# A nanobody against a bacterial toxin, swap by swap

The target was a bacterial toxin, or possibly one domain of it: MKFEYDQAKSEANVVKHGISLEEAKVLWSMPESVEIKARSIGEERLMIINRLEGKFYSCVFTRRGEAVRLISFRRSRKYEEELFYGKIRKSQIH

The starting binder was a nanobody: QVQLQESGGGLVQAGGSLRLSCAASGSTLKLLTAGWYRQAPGKQREFVAISLPSRTFRAGSVKGRFTISRDNAKNTVYLQMNSLEPEDTAVYYCNVLAEQYMYWGQGTQVTVSA

Predicted structure:
């Protein structure tokens, strides 16, 4: 798997959210991250969600061949946390 | 290319301590995300501790007992494990996210006896 992102967007992400797109890669190292479709116009966007120390983080990305292009990385919204819990509950047959 | 060398695993009695090391070559850890993960037999890999450039995170089960740190001069990431318990028994993996790629170490066994 190969990661890529626009450096200017990563810098903007730091200004807006206090974290860089480089740091979003951690969600792919973590077990049981949840992927969902995100709203998009044109190229399909995906979102990967997991928790770190009880706080949820979301990264929006696209797939381009063998590459993953990172778009944004931030604290999850409540709706995204609920989707994470919904996916986990289904896997537990509940 | 980044290459990882893990060390510091072994057998220890409950209540004991170990320090794991992960030396990275081919890139600097100063600007990288690095972390420790573990997998016990028959279980899924779980996150233990992560060091981002901006901050660190630890799993709730190891908070207060394990500490991740870096030595940028040696390009090495450490996991100090104190007050070890039998349930900490697992293979521990170093993970480094460098440039465009993700790298995993070979794993080092930690066994905690009662």
């Amino acid at each position: 798997m190969k990661f890529e992102y626009d450096q200017a967007k990563s810098e903007a992400n730091v200004v807006k959210h206090g974290i860089s797109l480089e740091e979003a890669k951690v969600l792919w190292s973590m077990p049981e991250s949840v992927e969902i479709k995100a709203r998009s116009i044109g190229e399909e966007r995906l979102m990967i969600i997991n928790r770190l120390e009880g706080k949820f983080y979301s990264c929006v990305f696209t797939r381009r061949g063998e590459a993953v292009r990172l778009i944004s990385f931030r604290r999850s919204r409540k709706y995204e946390e609920e989707l994470f819990y919904g996916k986990i509950r289904k896997s537990q047959i509940h | 290319q980044v290459q990882l060398q893990e060390s510091g695993g072994g057998l220890v009695q409950a209540g004991g301590s170990l320090r794991l090391s992960c030396a990275a070559s081919g890139s600097t850890l100063k600007l990288l995300t690095a972390g420790w993960y573990r997998q016990a037999p028959g279980k899924q890999r779980e996150f233990v501790a992560i060091s981002l450039p901006s901050r660190t995170f630890r799993a709730g089960s190891v908070k207060g007992r394990f500490t991740i740190s870096r030595d940028n001069a040696k390009n090495t990431v450490y996991l100090q494990m104190n007050s070890l318990e039998p349930e900490d028994t697992a293979v521990y993996y170093c993970n480094v996210l460098a440039e465009q790629y993700m790298y995993w170490g070979q794993g080092t066994q930690v066994t905690v006896s009662a």

Residues are numbered sequentially along each chain, without an antibody numbering scheme. All structures and binding changes here came from computation, not experiment.

The nanobody sat across the target's helical stretch from E22 to S29. Its CDR2 loop covered target E23 and V26 and reached E53 and Y57, while CDR3 lay against target K2, F3, K25 and W28. Framework side chains gathered around target S29, M30 and P31. Each round altered the best design so far, called the template.

## Round 1: L52I

L52I, in CDR2, gave a large predicted loss. The binder's leucine had rested on target E23 and V26, but the isoleucine variant could not be placed reliably, leaving no contacts to explain the result.

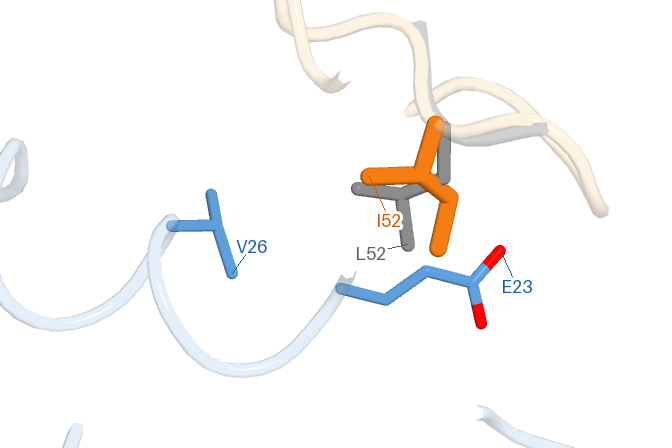
L52I beside target E23 and V26, with the old side chain gray, the new one orange and target residues blue. In every panel, a dashed line is a polar contact in that particular model; the text goes by what most predictions agree on, which may be fewer bonds.

## Round 2: E99G

E99G, in CDR3, was computed to be favorable and entered the template. Both residues hydrogen-bonded to target K25 through their backbone, so the glutamate side chain appeared dispensable. Glycine may have relaxed the loop, though the contacts did not show why it helped.

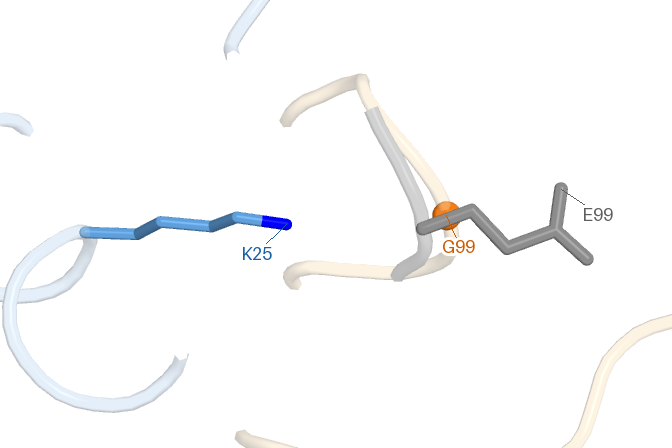
E99G beside target K25.

## Round 3: L32Y and T33V

L32Y and T33V, both in CDR1, made a poorer predicted binder. Tyrosine kept leucine's contact with target E22, and valine added one with E23. However, binder Y37 lost target M30 and P31, and binder L52 lost V26, suggesting a cost in hydrophobic packing.

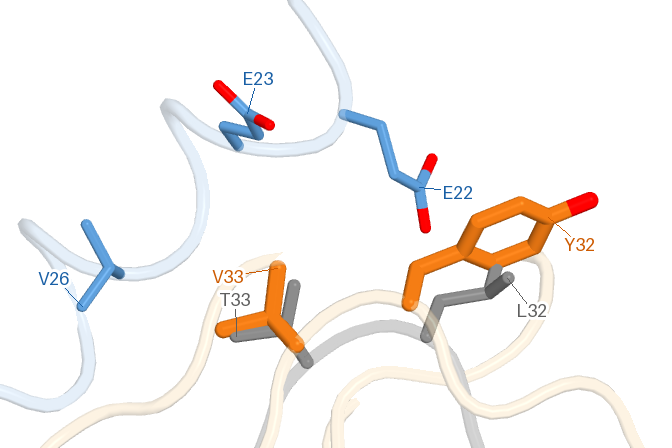
T33V and L32Y with target E22, E23 and V26.

## Round 4: S54T and L97D

S54T in CDR2 with L97D in CDR3 scored far below the template. Threonine kept a hydrogen bond to target E23 but lacked serine's backbone bond. Aspartate formed a salt bridge with target K25, yet sat near the like-charged E22, which may have offset it. Binder R45 and N95 also lost hydrogen bonds to target S29.

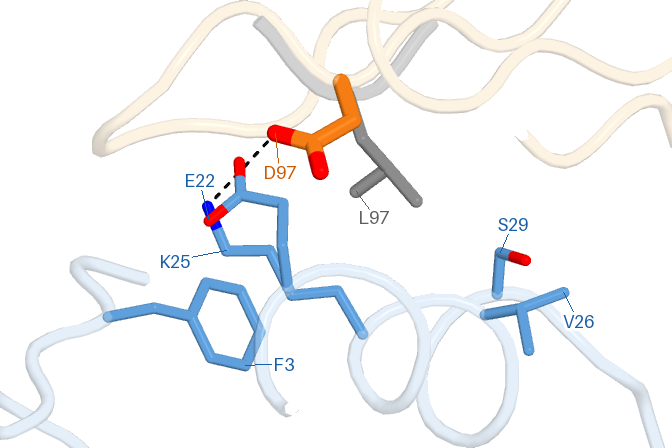
L97D with target F3, E22, K25, V26 and S29.

## Round 5: I50M and F57Q

I50M and F57Q, both in CDR2, were computed to be strongly unfavorable. Isoleucine had covered target V26 and M30, and phenylalanine target L52, E53 and Y57. No dependable pose emerged, so disruption of these largely nonpolar contacts was only a possible cause.

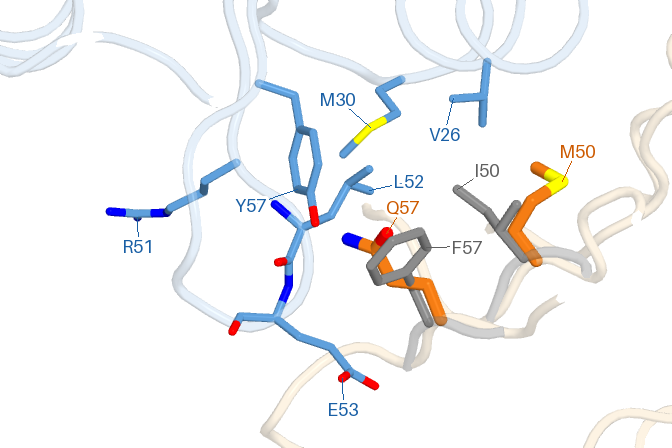
F57Q and I50M laid onto the earlier design's pose, with target V26, M30, L52, E53 and Y57.

## Round 6: L32Y

L32Y alone brought a large predicted loss. Tyrosine touched target E22 as leucine had, but binder R45 and N95 lost their hydrogen bonds to target S29. The bulkier ring may have shifted the nanobody's seating, in round 3 as well as here.

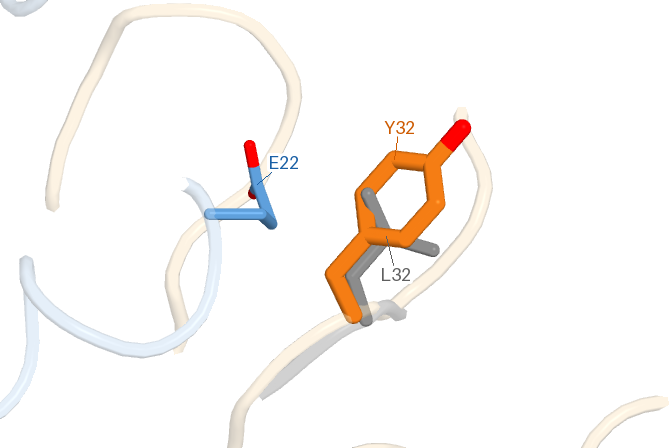
L32Y beside target E22.

## Round 7: R58Y, L97F and M102Q

R58Y in CDR2, with L97F and M102Q in CDR3, produced a large predicted gain, and all three were carried forward. Where leucine had reached only target K25, phenylalanine spanned F3, K25, V26 and S29, a surface plausibly suited to a broad ring. Tyrosine preserved the backbone bond to target E53, which gained a salt bridge from binder K63. Glutamine only grazed target F3, W28 and S29, where methionine had packed. The credit could not be divided.

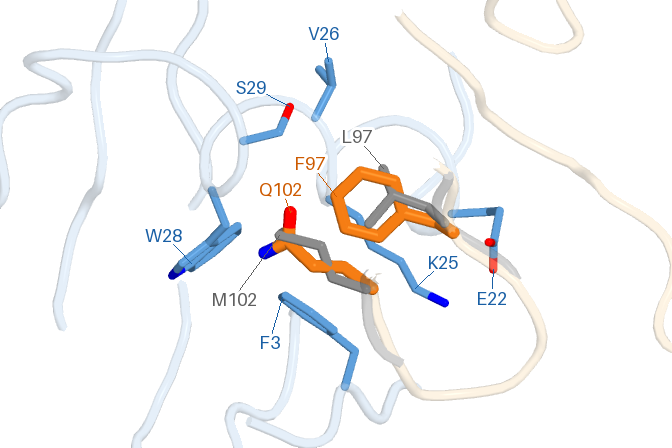
L97F and M102Q with target F3, K25, V26, W28 and S29.

## Round 8: I50F

I50F scored below the template. Phenylalanine kept target V26 but lost M30, while binder L52 and F97 both came away from V26. The ring probably crowded its neighbors around that valine.

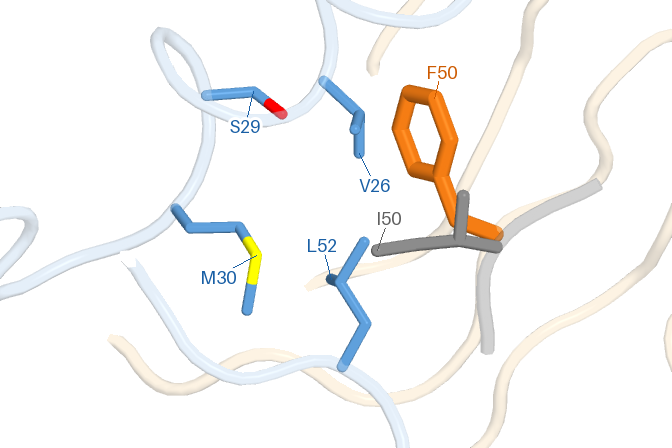
I50F with target V26, S29, M30 and L52.

## Round 9: L52V

L52V left predicted binding about level and was not adopted. The shorter side chain kept target E23 but no longer reached V26. Since valine branches near the backbone just as isoleucine does, branching alone could not explain round 1.

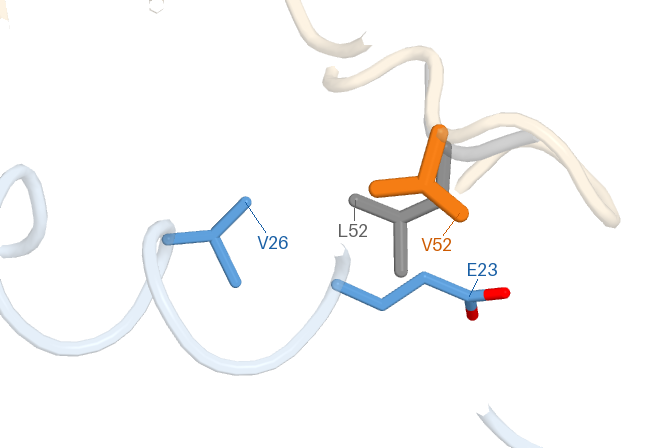
L52V beside target E23 and V26.

## Round 10: L52P, N95Y and F97I

L52P, N95Y and F97I together gave a predicted loss. Proline retained target E23 and V26, and tyrosine settled against target S29, which asparagine had only brushed. Isoleucine, however, held just K25 of the ring's four target partners, one plausible source of the decline.

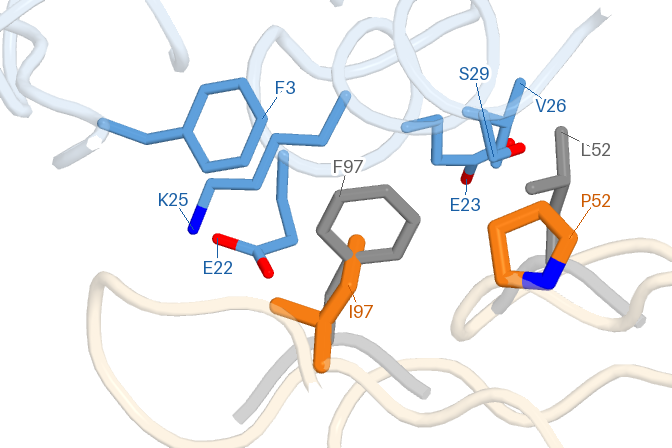
F97I and L52P with target F3, E23, K25, V26 and S29.

## Round 11: R55M, Y58V and N95T

R55M, Y58V and N95T made a much poorer predicted binder. Methionine lacked arginine's polar tip and lost its hydrogen bond to the backbone of target G18. Valine kept the backbone bond to target E53, while threonine found no lasting partner. Packing on target E22, M30 and L52 also thinned, so the cause may have been spread out.

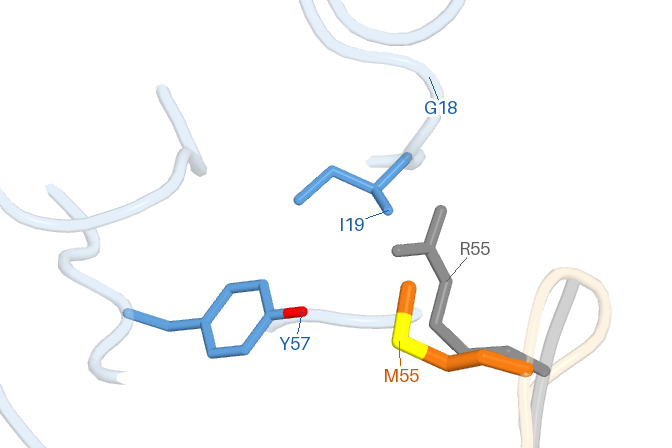
R55M with target G18, I19 and Y57.

## Round 12: Y58K and F97E

Y58K with F97E scored far below the template and yielded no trustworthy pose. Tyrosine had bonded to target E53 through its backbone, and phenylalanine had covered target F3 and V26. As in round 4, an acid at binder position 97 may have suited this nonpolar patch near target E22 poorly, but neither acid was tested alone.

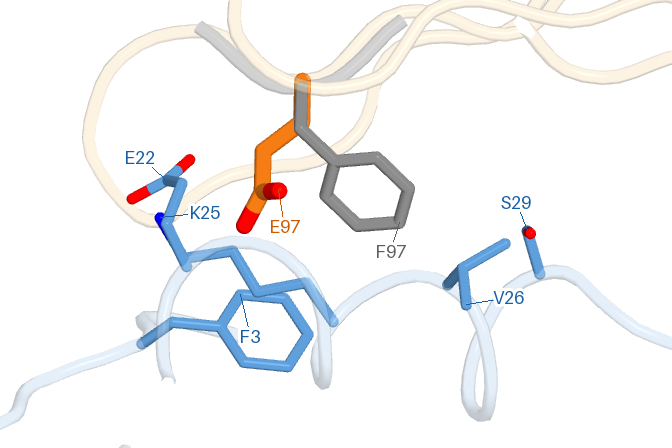
F97E laid onto the earlier design's pose, with target F3, E22, K25, V26 and S29.

## Round 13: S54M and F97L

S54M and F97L were computed to be highly unfavorable. Methionine gave up serine's hydrogen bonding to target E23, and leucine retreated to target K25 alone. Polar anchoring and broad packing vanished together, and either could have mattered.

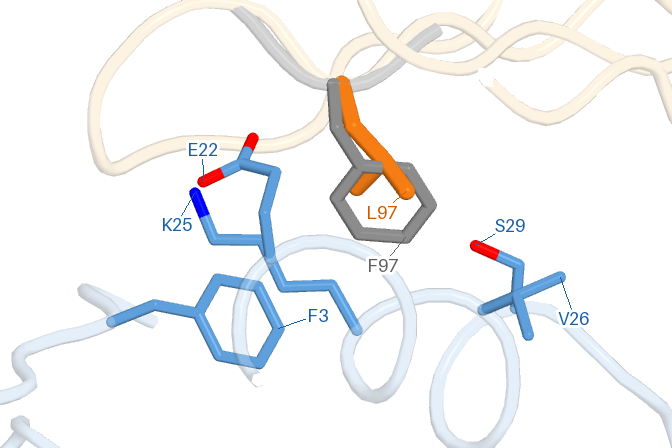
F97L with target F3, K25, V26 and S29.

## Round 14: F57L

F57L made no clear predicted difference, and the template stayed. Leucine still lay against target L52 and E53, though it lost target Y57. A nonpolar side chain without a ring seemed sufficient here.

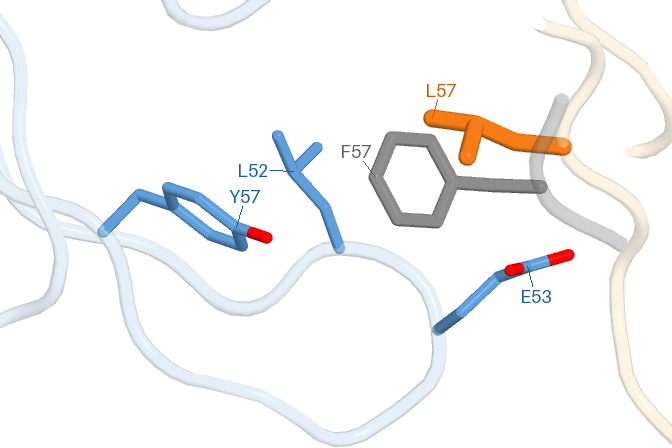
F57L with target L52, E53 and Y57.

## Round 15: L29V and I50T

L29V in CDR1 with I50T in CDR2 scored above the template, and both were kept. Neither residue at binder position 29 touched the target consistently. Threonine retained target V26 and let go of M30. A compact residue may fit better here, consistent with round 8, but no new contact explained the gain and neither swap was isolated.

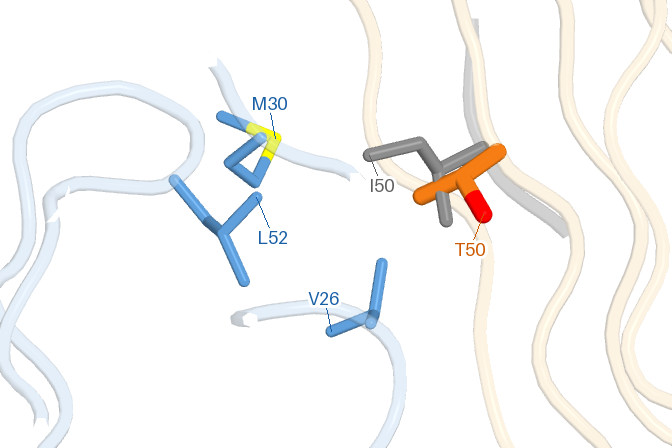
I50T with target V26, M30 and L52.

## Round 16: L31I, P53I and Q100E

L31I, P53I and Q100E were predicted to be roughly neutral and were set aside. Binder position 31 still had no steady partner. I53 added packing on target E22 and a backbone bond to E23. Glutamate kept the backbone pairing with target F3 and added a salt bridge to K2. Exposed salt bridges often contribute little, because water stabilizes the separate charges well.

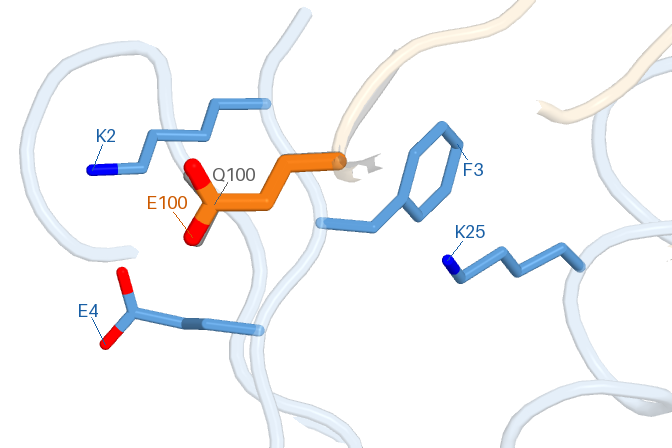
Q100E with target K2, F3, E4 and K25.

## Round 17: S54L, R55Y and N95K

S54L, R55Y and N95K led to a large predicted loss. Leucine and tyrosine spread over the target around I19 and E23, and lysine hydrogen-bonded to target S29. Yet serine's side-chain bond to E23 disappeared, and binder Y37 lost its bond to S29 and its contact with P31. The added packing may not have repaid those losses.

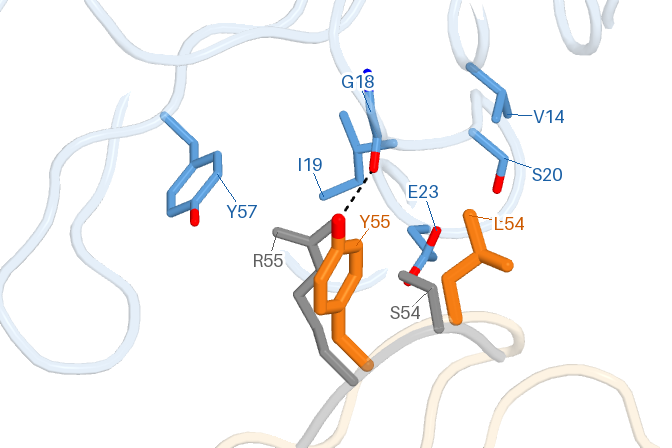
S54L and R55Y with target V14, G18, I19 and E23.

## Round 18: Q102M

Q102M scored about level with the template and was not kept. The restored methionine packed against target S29, which glutamine had only skimmed. This suggested that round 7 owed its predicted gain mainly to L97F, R58Y or both.

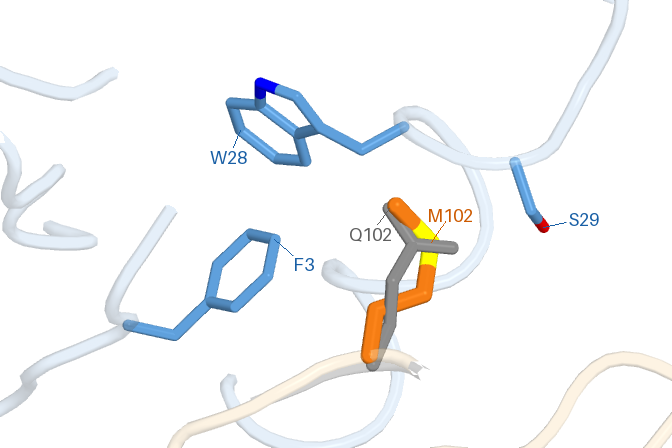
Q102M with target F3, W28 and S29.

## The final design

The best design came from round 15 and carried L29V, I50T, R58Y, L97F, E99G and M102Q. It had a confidently modelled interface and was a far better predicted binder than the start.

Its sequence was: QVQLQESGGGLVQAGGSLRLSCAASGSTVKLLTAGWYRQAPGKQREFVATSLPSRTFYAGSVKGRFTISRDNAKNTVYLQMNSLEPEDTAVYYCNVFAGQYQYWGQGTQVTVSA

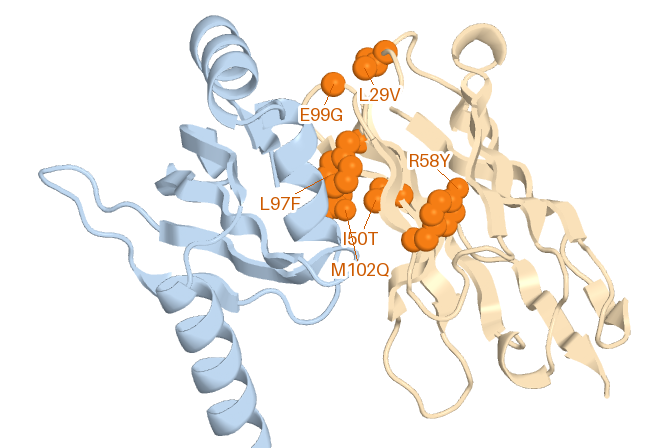
The final complex, with the target pale blue, the binder pale orange and side chains differing from the start as orange spheres.

## What this target wants

The predictions favor an aromatic ring at binder position 97, spanning target F3, K25, V26 and S29, and serine at 54, hydrogen-bonding to target E23. Every replacement of F97 or S54 accompanied a predicted loss, although always alongside other swaps.

Around target V26, they favor a compact residue at binder position 50 and leucine or valine at 52. At 57, either phenylalanine or leucine served to cover target L52. Binder positions 58, 99 and 100 hydrogen-bonded through their backbones to target E53, K25 and F3, with glycine preferred over glutamate at 99. Binder Y37 and R45, which held target S29, and R55, which reached G18, appear worth preserving.

The predictions argue against tyrosine at binder position 32, phenylalanine at 50, isoleucine at 52 and, less certainly, acids at 97. They also favor keeping the hydrogen bonds to target E23 and S29 over trading them for extra packing or salt bridges.